# Side chains at the interface of a CopZ minibinder

CopZ is a small bacterial copper chaperone, a protein that carries copper ions to partner proteins inside the cell. The site considered here spans parts of its helices and the neighboring loops.

The target sequence: MKLIIEGMSCNHCKMRVEKALSSIEGVKKASVDLDDGSAVVESSVELDREFLREVIDEAGYVLKGIED

The starting design, an 82-residue helical minibinder: SIEELLRRLSHSSAGRIIVIMVRLARRGLRERRYKRAVTIFRQAKRQRSREAMELIFQAAQEEMARRGGTGLLERLRRIANQ

Backbone model:
């Protein structure tokens, strides 16, 4: 799945988001593309969308949408 | 108290994930969105968070006590034992 994230403007933003997403059990990989403003998440389990929104918000950014 | 426990947990990254799960599940229960609460409970089990599972189960017990019924609690117990 691809997360569209607003507010990521620096190299530390990438690391912060990747760390937050990777701390979720069931997430195999989390890869941020700063230029695209997105994160690609590989998961072995179904993830609740509002839970993902809150995880991104807690990291300091805004989840704008999710593309499967 | 639940507020004191949640405040204590919010000092760490792992604790913040627990707080998120507990808050979302409790909101779902109050709004009678039991399917969402079950989904969050499964995530809590994946996180191996006994605290989140216990707090969510307690909230489910309180909601079922007000409404009557045991189907939700039986589902949560089944998930916990998997």
């Amino acid at each position: 799945m691809k997360l569209i994230i607003e507010g990521m403007s620096c190299n530390h933003c990438k690391m912060r988001v990747e760390k937050a997403l990777s701390s979720i059990e069931g997430v195999k990989k989390a890869s941020v593309d700063l230029d695209d403003g997105s994160a690609v998440v590989e998961s072995s389990v179904e993830l609740d969308r509002e839970f993902l929104r809150e995880v991104i918000d807690e990291a300091g950014y805004v989840l704008k949408g999710i593309e499967d | 108290s639940i507020e004191e426990l949640l405040r204590r947990l919010s000092h760490s990254s792992a604790g913040r994930i627990i707080v998120i799960m507990v808050r979302l599940a409790r909101r779902g229960l109050r709004e009678r969105r039991y399917k969402r609460a079950v989904t969050i409970f499964r995530q809590a089990k994946r996180q191996r968070s006994r605290e989140a599972m216990e707090l969510i189960f307690q909230a489910a017990q309180e909601e079922m006590a007000r409404r009557g019924g045991t189907g939700l609690l039986e589902r949560l117990r089944r998930i916990a034992n998997q």

On the target, the helices contribute Ala20, Ser23, Glu50, Phe51, Glu54, Val55 and Glu58 to the site, and the loops contribute Ile24, Glu25, Val45, Glu46, Leu47 and Asp48.

Every structure here is predicted, and every binding outcome is inferred from those predictions rather than measured. Each mutant is built on the running best and compared with it. At first that is the starting design, which the model cannot place on CopZ with confidence.

## 1. M21R

M21R, in the binder's second helix, leaves computed binding about where it was. A flexible nonpolar side chain becomes a positively charged one, but neither version has a reliable position on the target, so there are no contacts to compare. The starting design remains the running best.

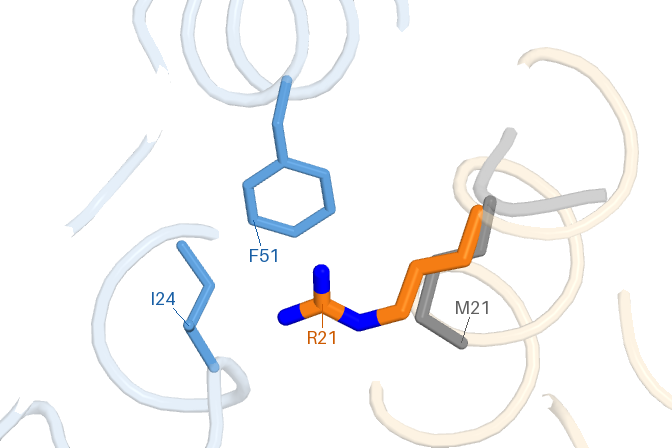
M21R, with the old side chain in gray, the new one in orange, and target residues Ile24 and Phe51 in blue. These views use one predicted model apiece and draw its polar contacts as dashes; the text follows the consensus of the predictions, so the two can differ.

## 2. I40K

The I40K substitution, in the binder's third helix, is computed to be unfavorable. Lysine puts a charge where there was a branched hydrocarbon, which may mean that this position prefers a nonpolar residue. With both complexes uncertain, no specific interaction can be blamed. Ile40 stays.

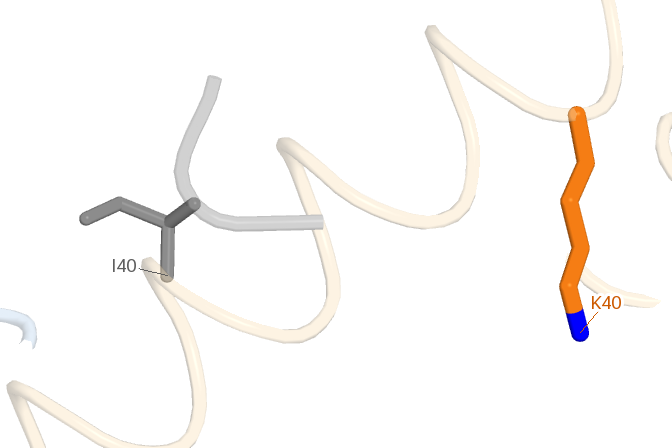
I40K, with the old binder laid onto the new pose and no target residue close enough to draw.

## 3. R16N

With R16N, the design is about as likely to bind as before, by the model. The binder's second helix exchanges a long, positive side chain for a short, neutral amide. Its placement on CopZ is still unresolved, and the substitution is not kept.

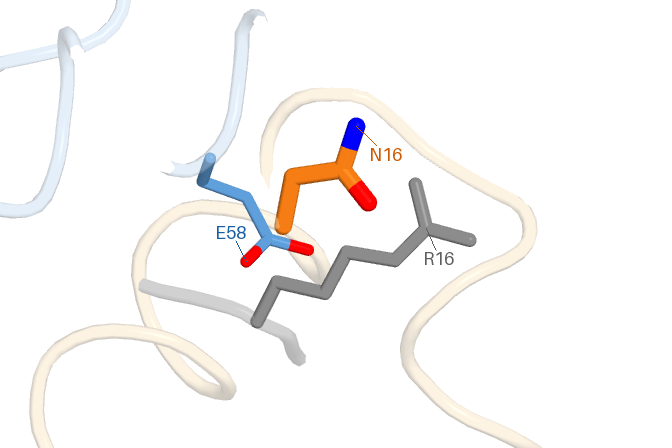
R16N, shown with target Glu58.

## 4. S13P

Computed binding goes up sharply with S13P, and this mutant becomes the running best. The binder now takes a confident position on CopZ, although Pro13 itself only grazes target Ser23.

So light a contact hardly explains the gain. Proline restricts the backbone and is often well suited to the beginning of a helix. Since it sits early in the binder's second helix, it may help set that helix in a shape that fits the target.

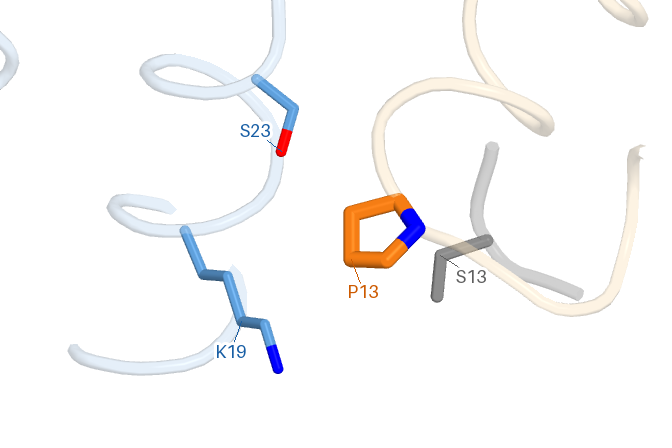
S13P, shown with target Lys19 and Ser23.

## 5. I40M

The calculation strongly favors I40M. In the binder's third helix, Ile40 rested against target Asp48, while Met40 keeps that contact and also reaches target Phe51. Elsewhere, binder Gln43 gains a hydrogen bond to the backbone of target Glu46, and binder Arg27 loses its salt bridge to target Glu54.

Methionine is longer and more flexible than isoleucine, and its sulfur-containing tip sits well against aromatic rings. Lysine is also long but fared poorly in the starting design, so the likely advantage is reach without charge. Met40 joins Pro13 in the running best.

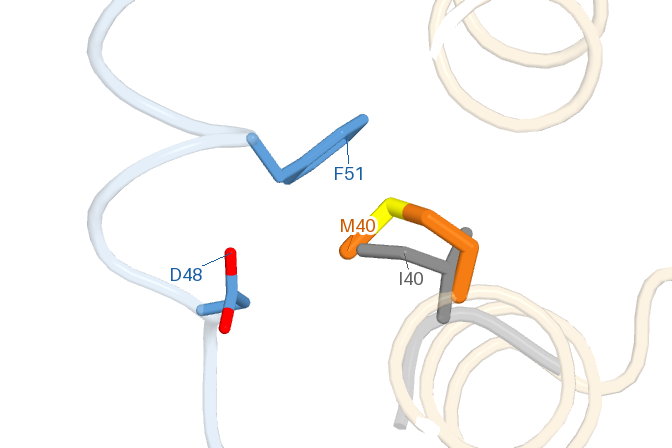
I40M, shown with target Asp48 and Phe51.

## 6. Q58R

Q58R is computed to be roughly neutral. Neither glutamine nor arginine makes a lasting target contact from this spot in the binder's fourth helix. Binder Arg46 trades its salt bridge with target Glu46 for a hydrogen bond to that residue's backbone, with no evident net benefit. The running best is unchanged.

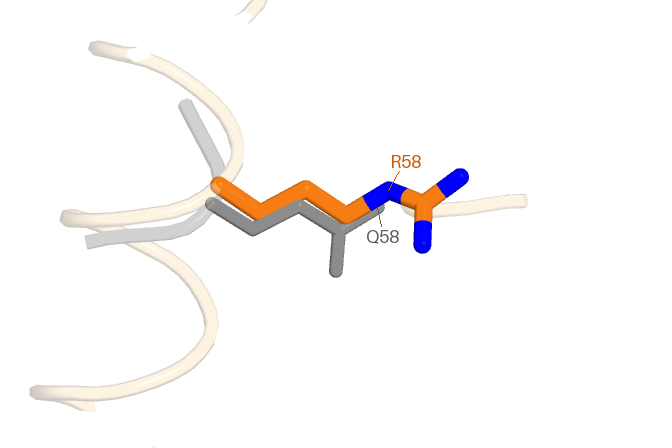
Q58R, with no target residue near enough to draw.

## 7. A14L

A14L makes the design much less likely to bind, by the model. Both side chains only brush target Ser23 from the binder's second helix, but the surrounding contacts shift. Binder Ile17 loses target Ile24, and binder Gln43 loses its hydrogen bonds to the backbone of target Glu46 and Asp48.

In exchange, binder Arg16 meets target Glu58, and binder Gln47 bonds to the backbone of target Ser23 and Glu25. The bulkier leucine seems to nudge the binder into a poorer fit, and Ala14 stays.

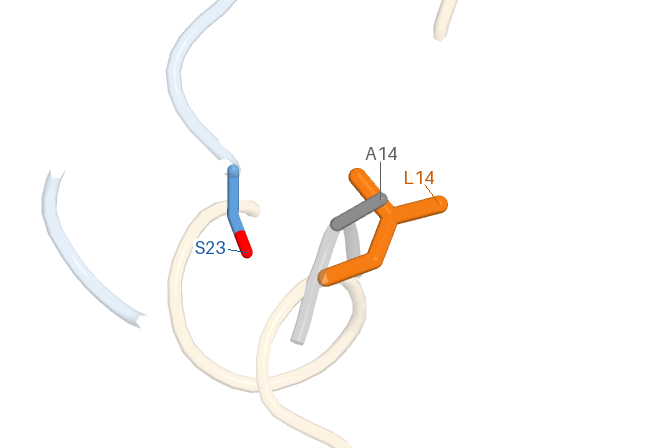
A14L, shown with target Ser23.

## 8. R46I

R46I, in the binder's third helix, is strongly disfavored by the calculation. Arg46 lay against target Glu46 and formed a salt bridge with it, whereas isoleucine contacts target Val45. The new nonpolar pairing apparently cannot make up for the lost charge pair, and the mutant is set aside.

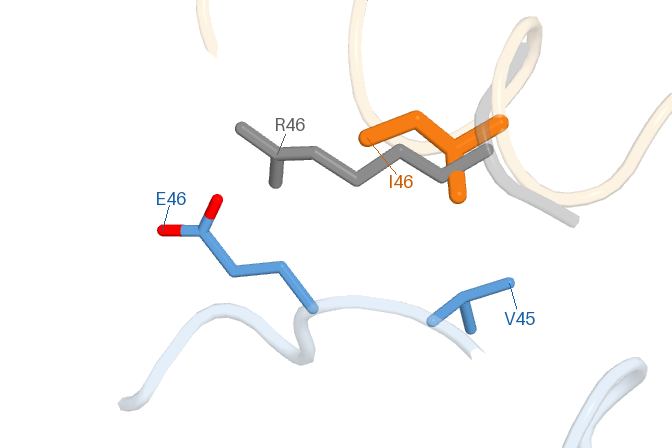
R46I, shown with target Val45 and Glu46.

## 9. R46A and Q58R

When R46A and Q58R are made together, computed binding goes down. Binder Ala46 touches target Val45 and gives up the salt bridge to target Glu46, while binder Arg58 finds no steady partner. Because Q58R alone changed little, the alanine is the likelier cause. The pair is not carried forward.

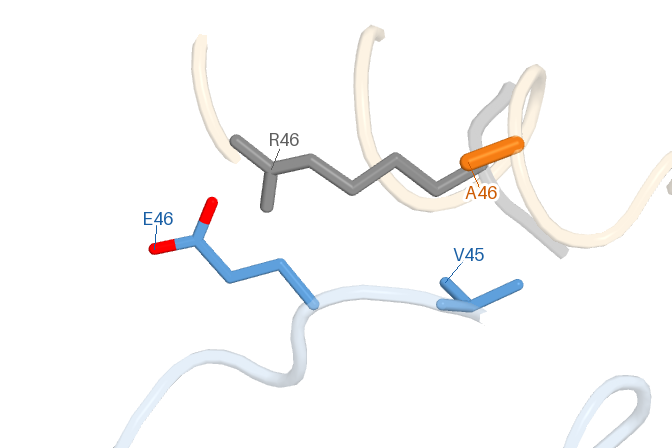
R46A, shown with target Val45 and Glu46.

## 10. I17H and Q43N

The combination of I17H and Q43N is computed to be highly unfavorable, and the model can no longer place the binder reliably. In the running best, Ile17 in the second helix nestles against target Ser23, Ile24 and Phe51. Binder Gln43, in the third, contacts target Phe51 and hydrogen-bonds to the backbone of target Glu46 and Asp48.

Histidine is more polar than isoleucine, and asparagine is one carbon shorter than glutamine, perhaps too short for those bonds. Either substitution or both could be responsible, and neither is kept.

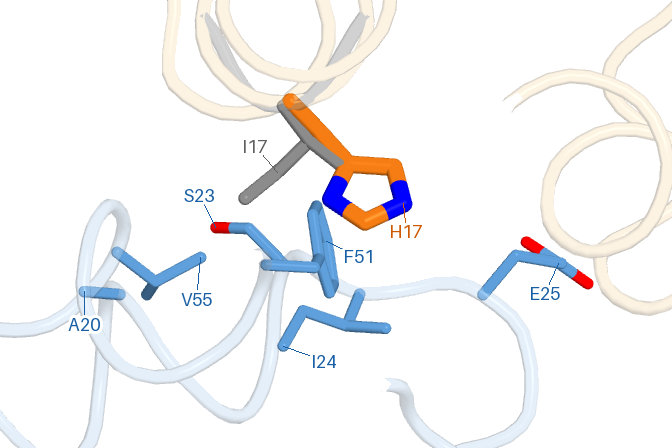
I17H, with the mutant laid onto the earlier design's pose, among target Ala20, Ser23, Ile24, Glu25, Phe51 and Val55.

## 11. R46K

Computed binding goes down steeply with R46K. Lysine preserves the salt bridge to target Glu46, but it leans on target Val45 where arginine leaned on the glutamate, and binder Met40 loses touch with target Phe51.

A positive charge at this position is therefore not enough. The cost may lie in the disturbed packing at Met40, a reminder that even a conservative swap can have effects farther along a helix. The running best keeps Arg46.

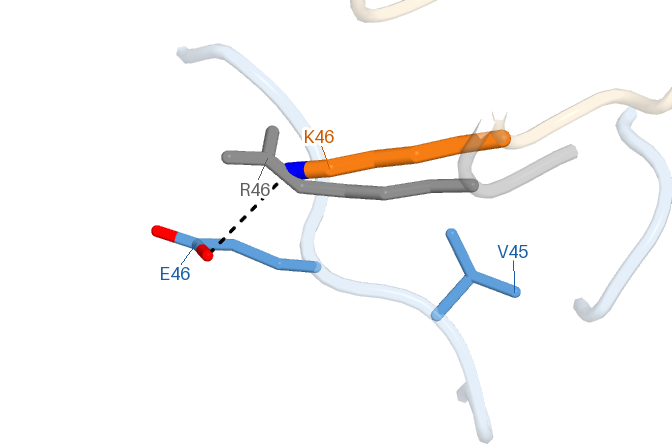
R46K, shown with target Val45 and Glu46.

## 12. K35D and R46A

Together, K35D and R46A are favored by the calculation, and both enter the running best. Binder Ala46 again contacts target Val45 in place of Glu46. Position 35, also in the binder's third helix, has no persistent target contact as lysine or aspartate. Binder Arg27, however, gains a salt bridge to target Glu50.

R46A did poorly alongside Q58R, so its context seems to matter. Asp35 might act indirectly by changing the charge around nearby binder arginines, but no mutant tests it alone, and the credit belongs to the pair.

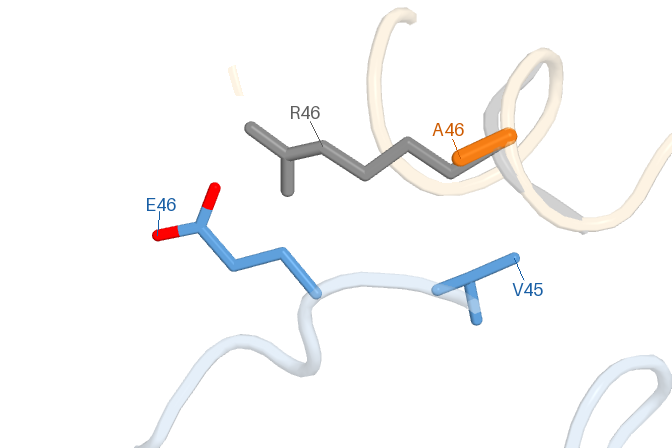
R46A, shown with target Val45 and Glu46.

## 13. L24F and M40V

The mutant carrying L24F and M40V is far less likely to bind, by the model, and has no dependable placement on CopZ. Leu24, in the binder's second helix, lay against target Glu50, Phe51 and Glu54, while binder Met40 covered target Asp48 and Phe51.

Phenylalanine may crowd one side of the target's aromatic ring, and valine may fall short on the other. The two effects cannot be separated here, and both substitutions are dropped.

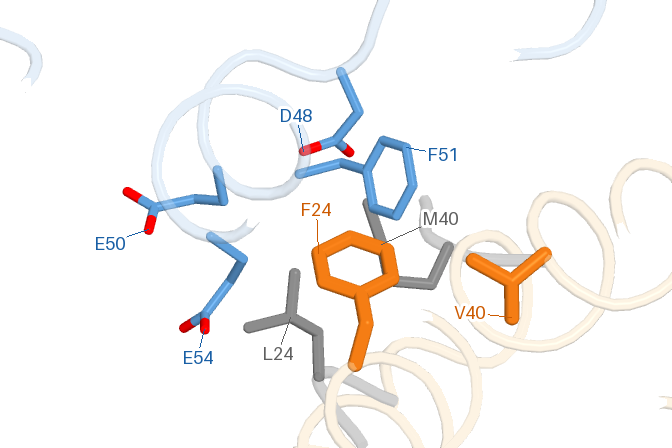
L24F and M40V, shown with target Asp48, Glu50, Phe51 and Glu54.

## 14. I20N

I20N is computed to be very unfavorable. From the binder's second helix, Ile20 fitted against target Phe51, Glu54, Val55 and Glu58, and with asparagine the predicted complex becomes uncertain. A polar amide is probably a poor match for the phenylalanine and valine, which offer little to replace its hydrogen bonds with water. Ile20 is retained.

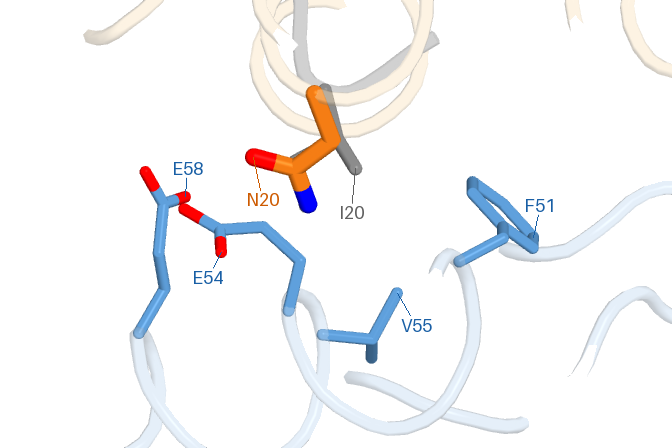
I20N, shown with target Phe51, Glu54, Val55 and Glu58.

## 15. Q58R

Made in a running best that now carries Asp35 and Ala46, Q58R leaves computed binding essentially level. Once more, neither side chain at this position in the binder's fourth helix stays in touch with CopZ. An extra positive charge without a partner appears to offer little, even against an acidic site. Gln58 stays.

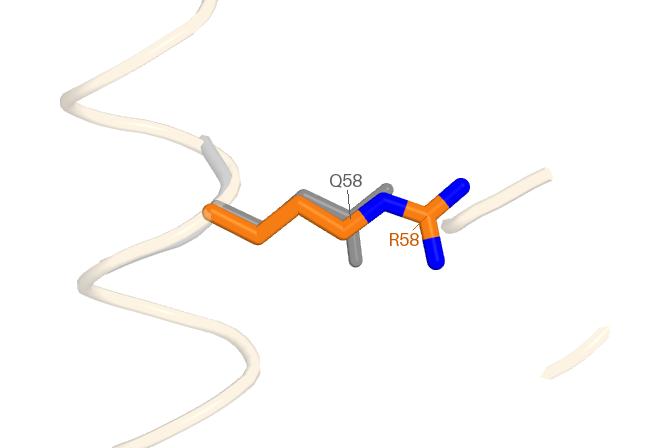
Q58R, with no target residue within drawing range.

## 16. R26I

The calculation is largely indifferent to R26I. The position is in the binder's second helix, which supplies several interface residues, yet neither arginine nor isoleucine engages the target consistently. Successive side chains on a helix point in different directions, so a large chemical change can matter little right beside a contact residue such as Arg27. The substitution is not adopted.

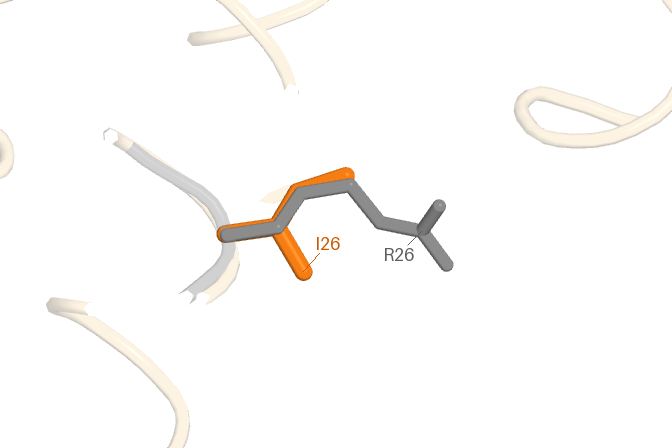
R26I, with no target residue close enough to show.

## 17. Q43V

Q43V sends computed binding down by a wide margin. Binder Gln43 hydrogen-bonded to the backbone of target Glu46 and Asp48 while lying against Leu47 and Phe51. Valine touches target Asp48 and Phe51, but its side chain cannot form hydrogen bonds.

Other contacts go too: binder Ile17 with target Ile24, binder Leu24 with target Phe51, and binder Thr39 with target Asp48. A new bond from binder Gln47 to the backbone of target Glu25 does not compensate. Gln43 seems to hold the interface in register, and it is kept.

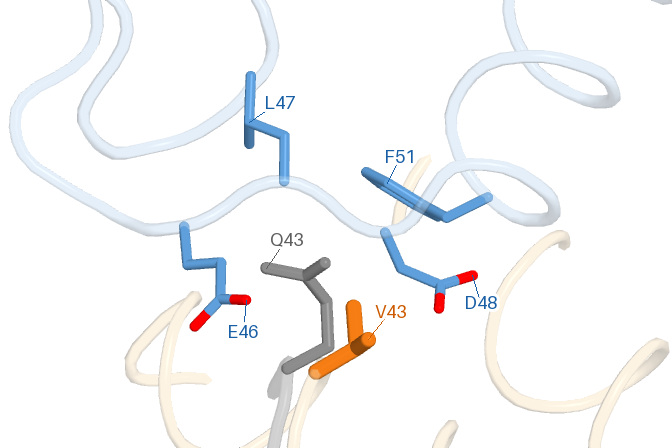
Q43V, shown with target Glu46, Leu47, Asp48 and Phe51.

## 18. R33E

R33E, in the loop between the binder's second and third helices, is heavily disfavored by the calculation. Arg33 made only glancing contact with target Glu50, and glutamate makes none that lasts. Binder Arg36 also loses its salt bridge to Glu50. The new negative charge may repel the acidic target surface or draw Arg36 away from it. Arg33 stays.

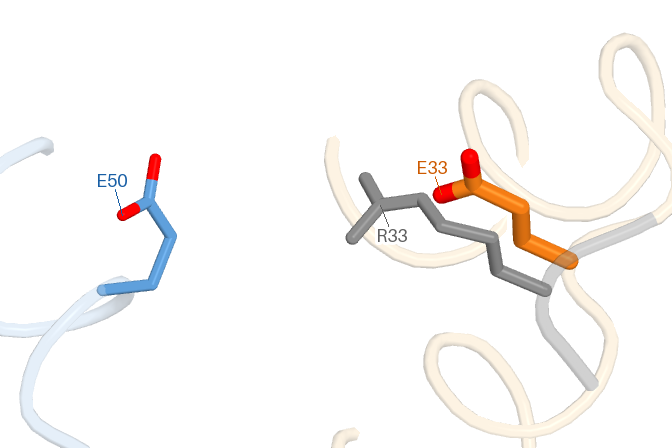
R33E, shown with target Glu50.

## The best design

The overall best is mutant 12, which carries S13P, K35D, I40M and R46A. By the model, it is far more likely to bind than the starting design, and its interface is predicted with confidence.

Its sequence: SIEELLRRLSHSPAGRIIVIMVRLARRGLRERRYDRAVTMFRQAKAQRSREAMELIFQAAQEEMARRGGTGLLERLRRIANQ

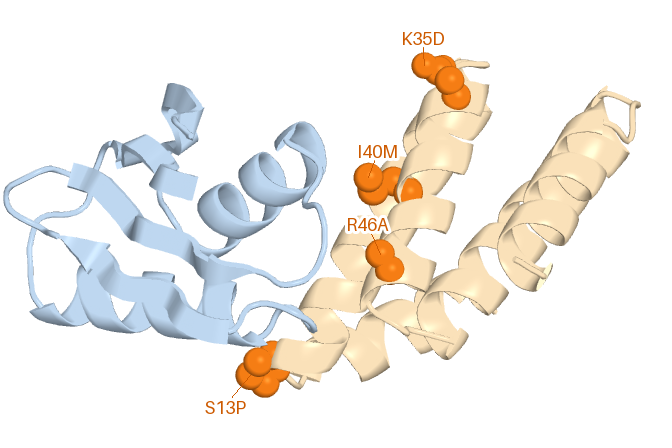
The whole final complex, with the target in pale blue, the binder in pale orange, and side chains that differ from the start as orange spheres.

## What CopZ wants from a binder

The predictions favor a nonpolar cluster around target Phe51, built from binder Ile17, Ile20, Met21 and Leu24 on one helix and Met40 on the next. The clearest evidence is for a hydrophobic side chain at binder position 20 and a long, uncharged one at 40. Beside this cluster, they favor glutamine at 43, whose amide reaches the backbone of the target's loop. Binder Thr39, Ala46 and Gln47 add contacts with target Asp48, Val45 and Ile24, respectively.

At the acidic rim, the calculation favors positive charges with specific partners: binder Arg27 with target Glu50, and binder Arg36 with target Asp48 and Glu50. It also prefers proline at binder position 13 and a small residue at 14, probably for reasons of shape. Binder position 46 depends on context, with arginine ahead of lysine and isoleucine, and alanine favored only together with Asp35.

The predictions argue against a polar residue at binder position 20, added bulk at 14, a negative charge at 33, lysine at 40, and loss of the hydrogen-bonding side chain at 43. The paired changes at 17 and 43, and at 24 and 40, are also strongly disfavored. The substitutions tried at 26 and 58, which lack steady contact with CopZ, make little computed difference.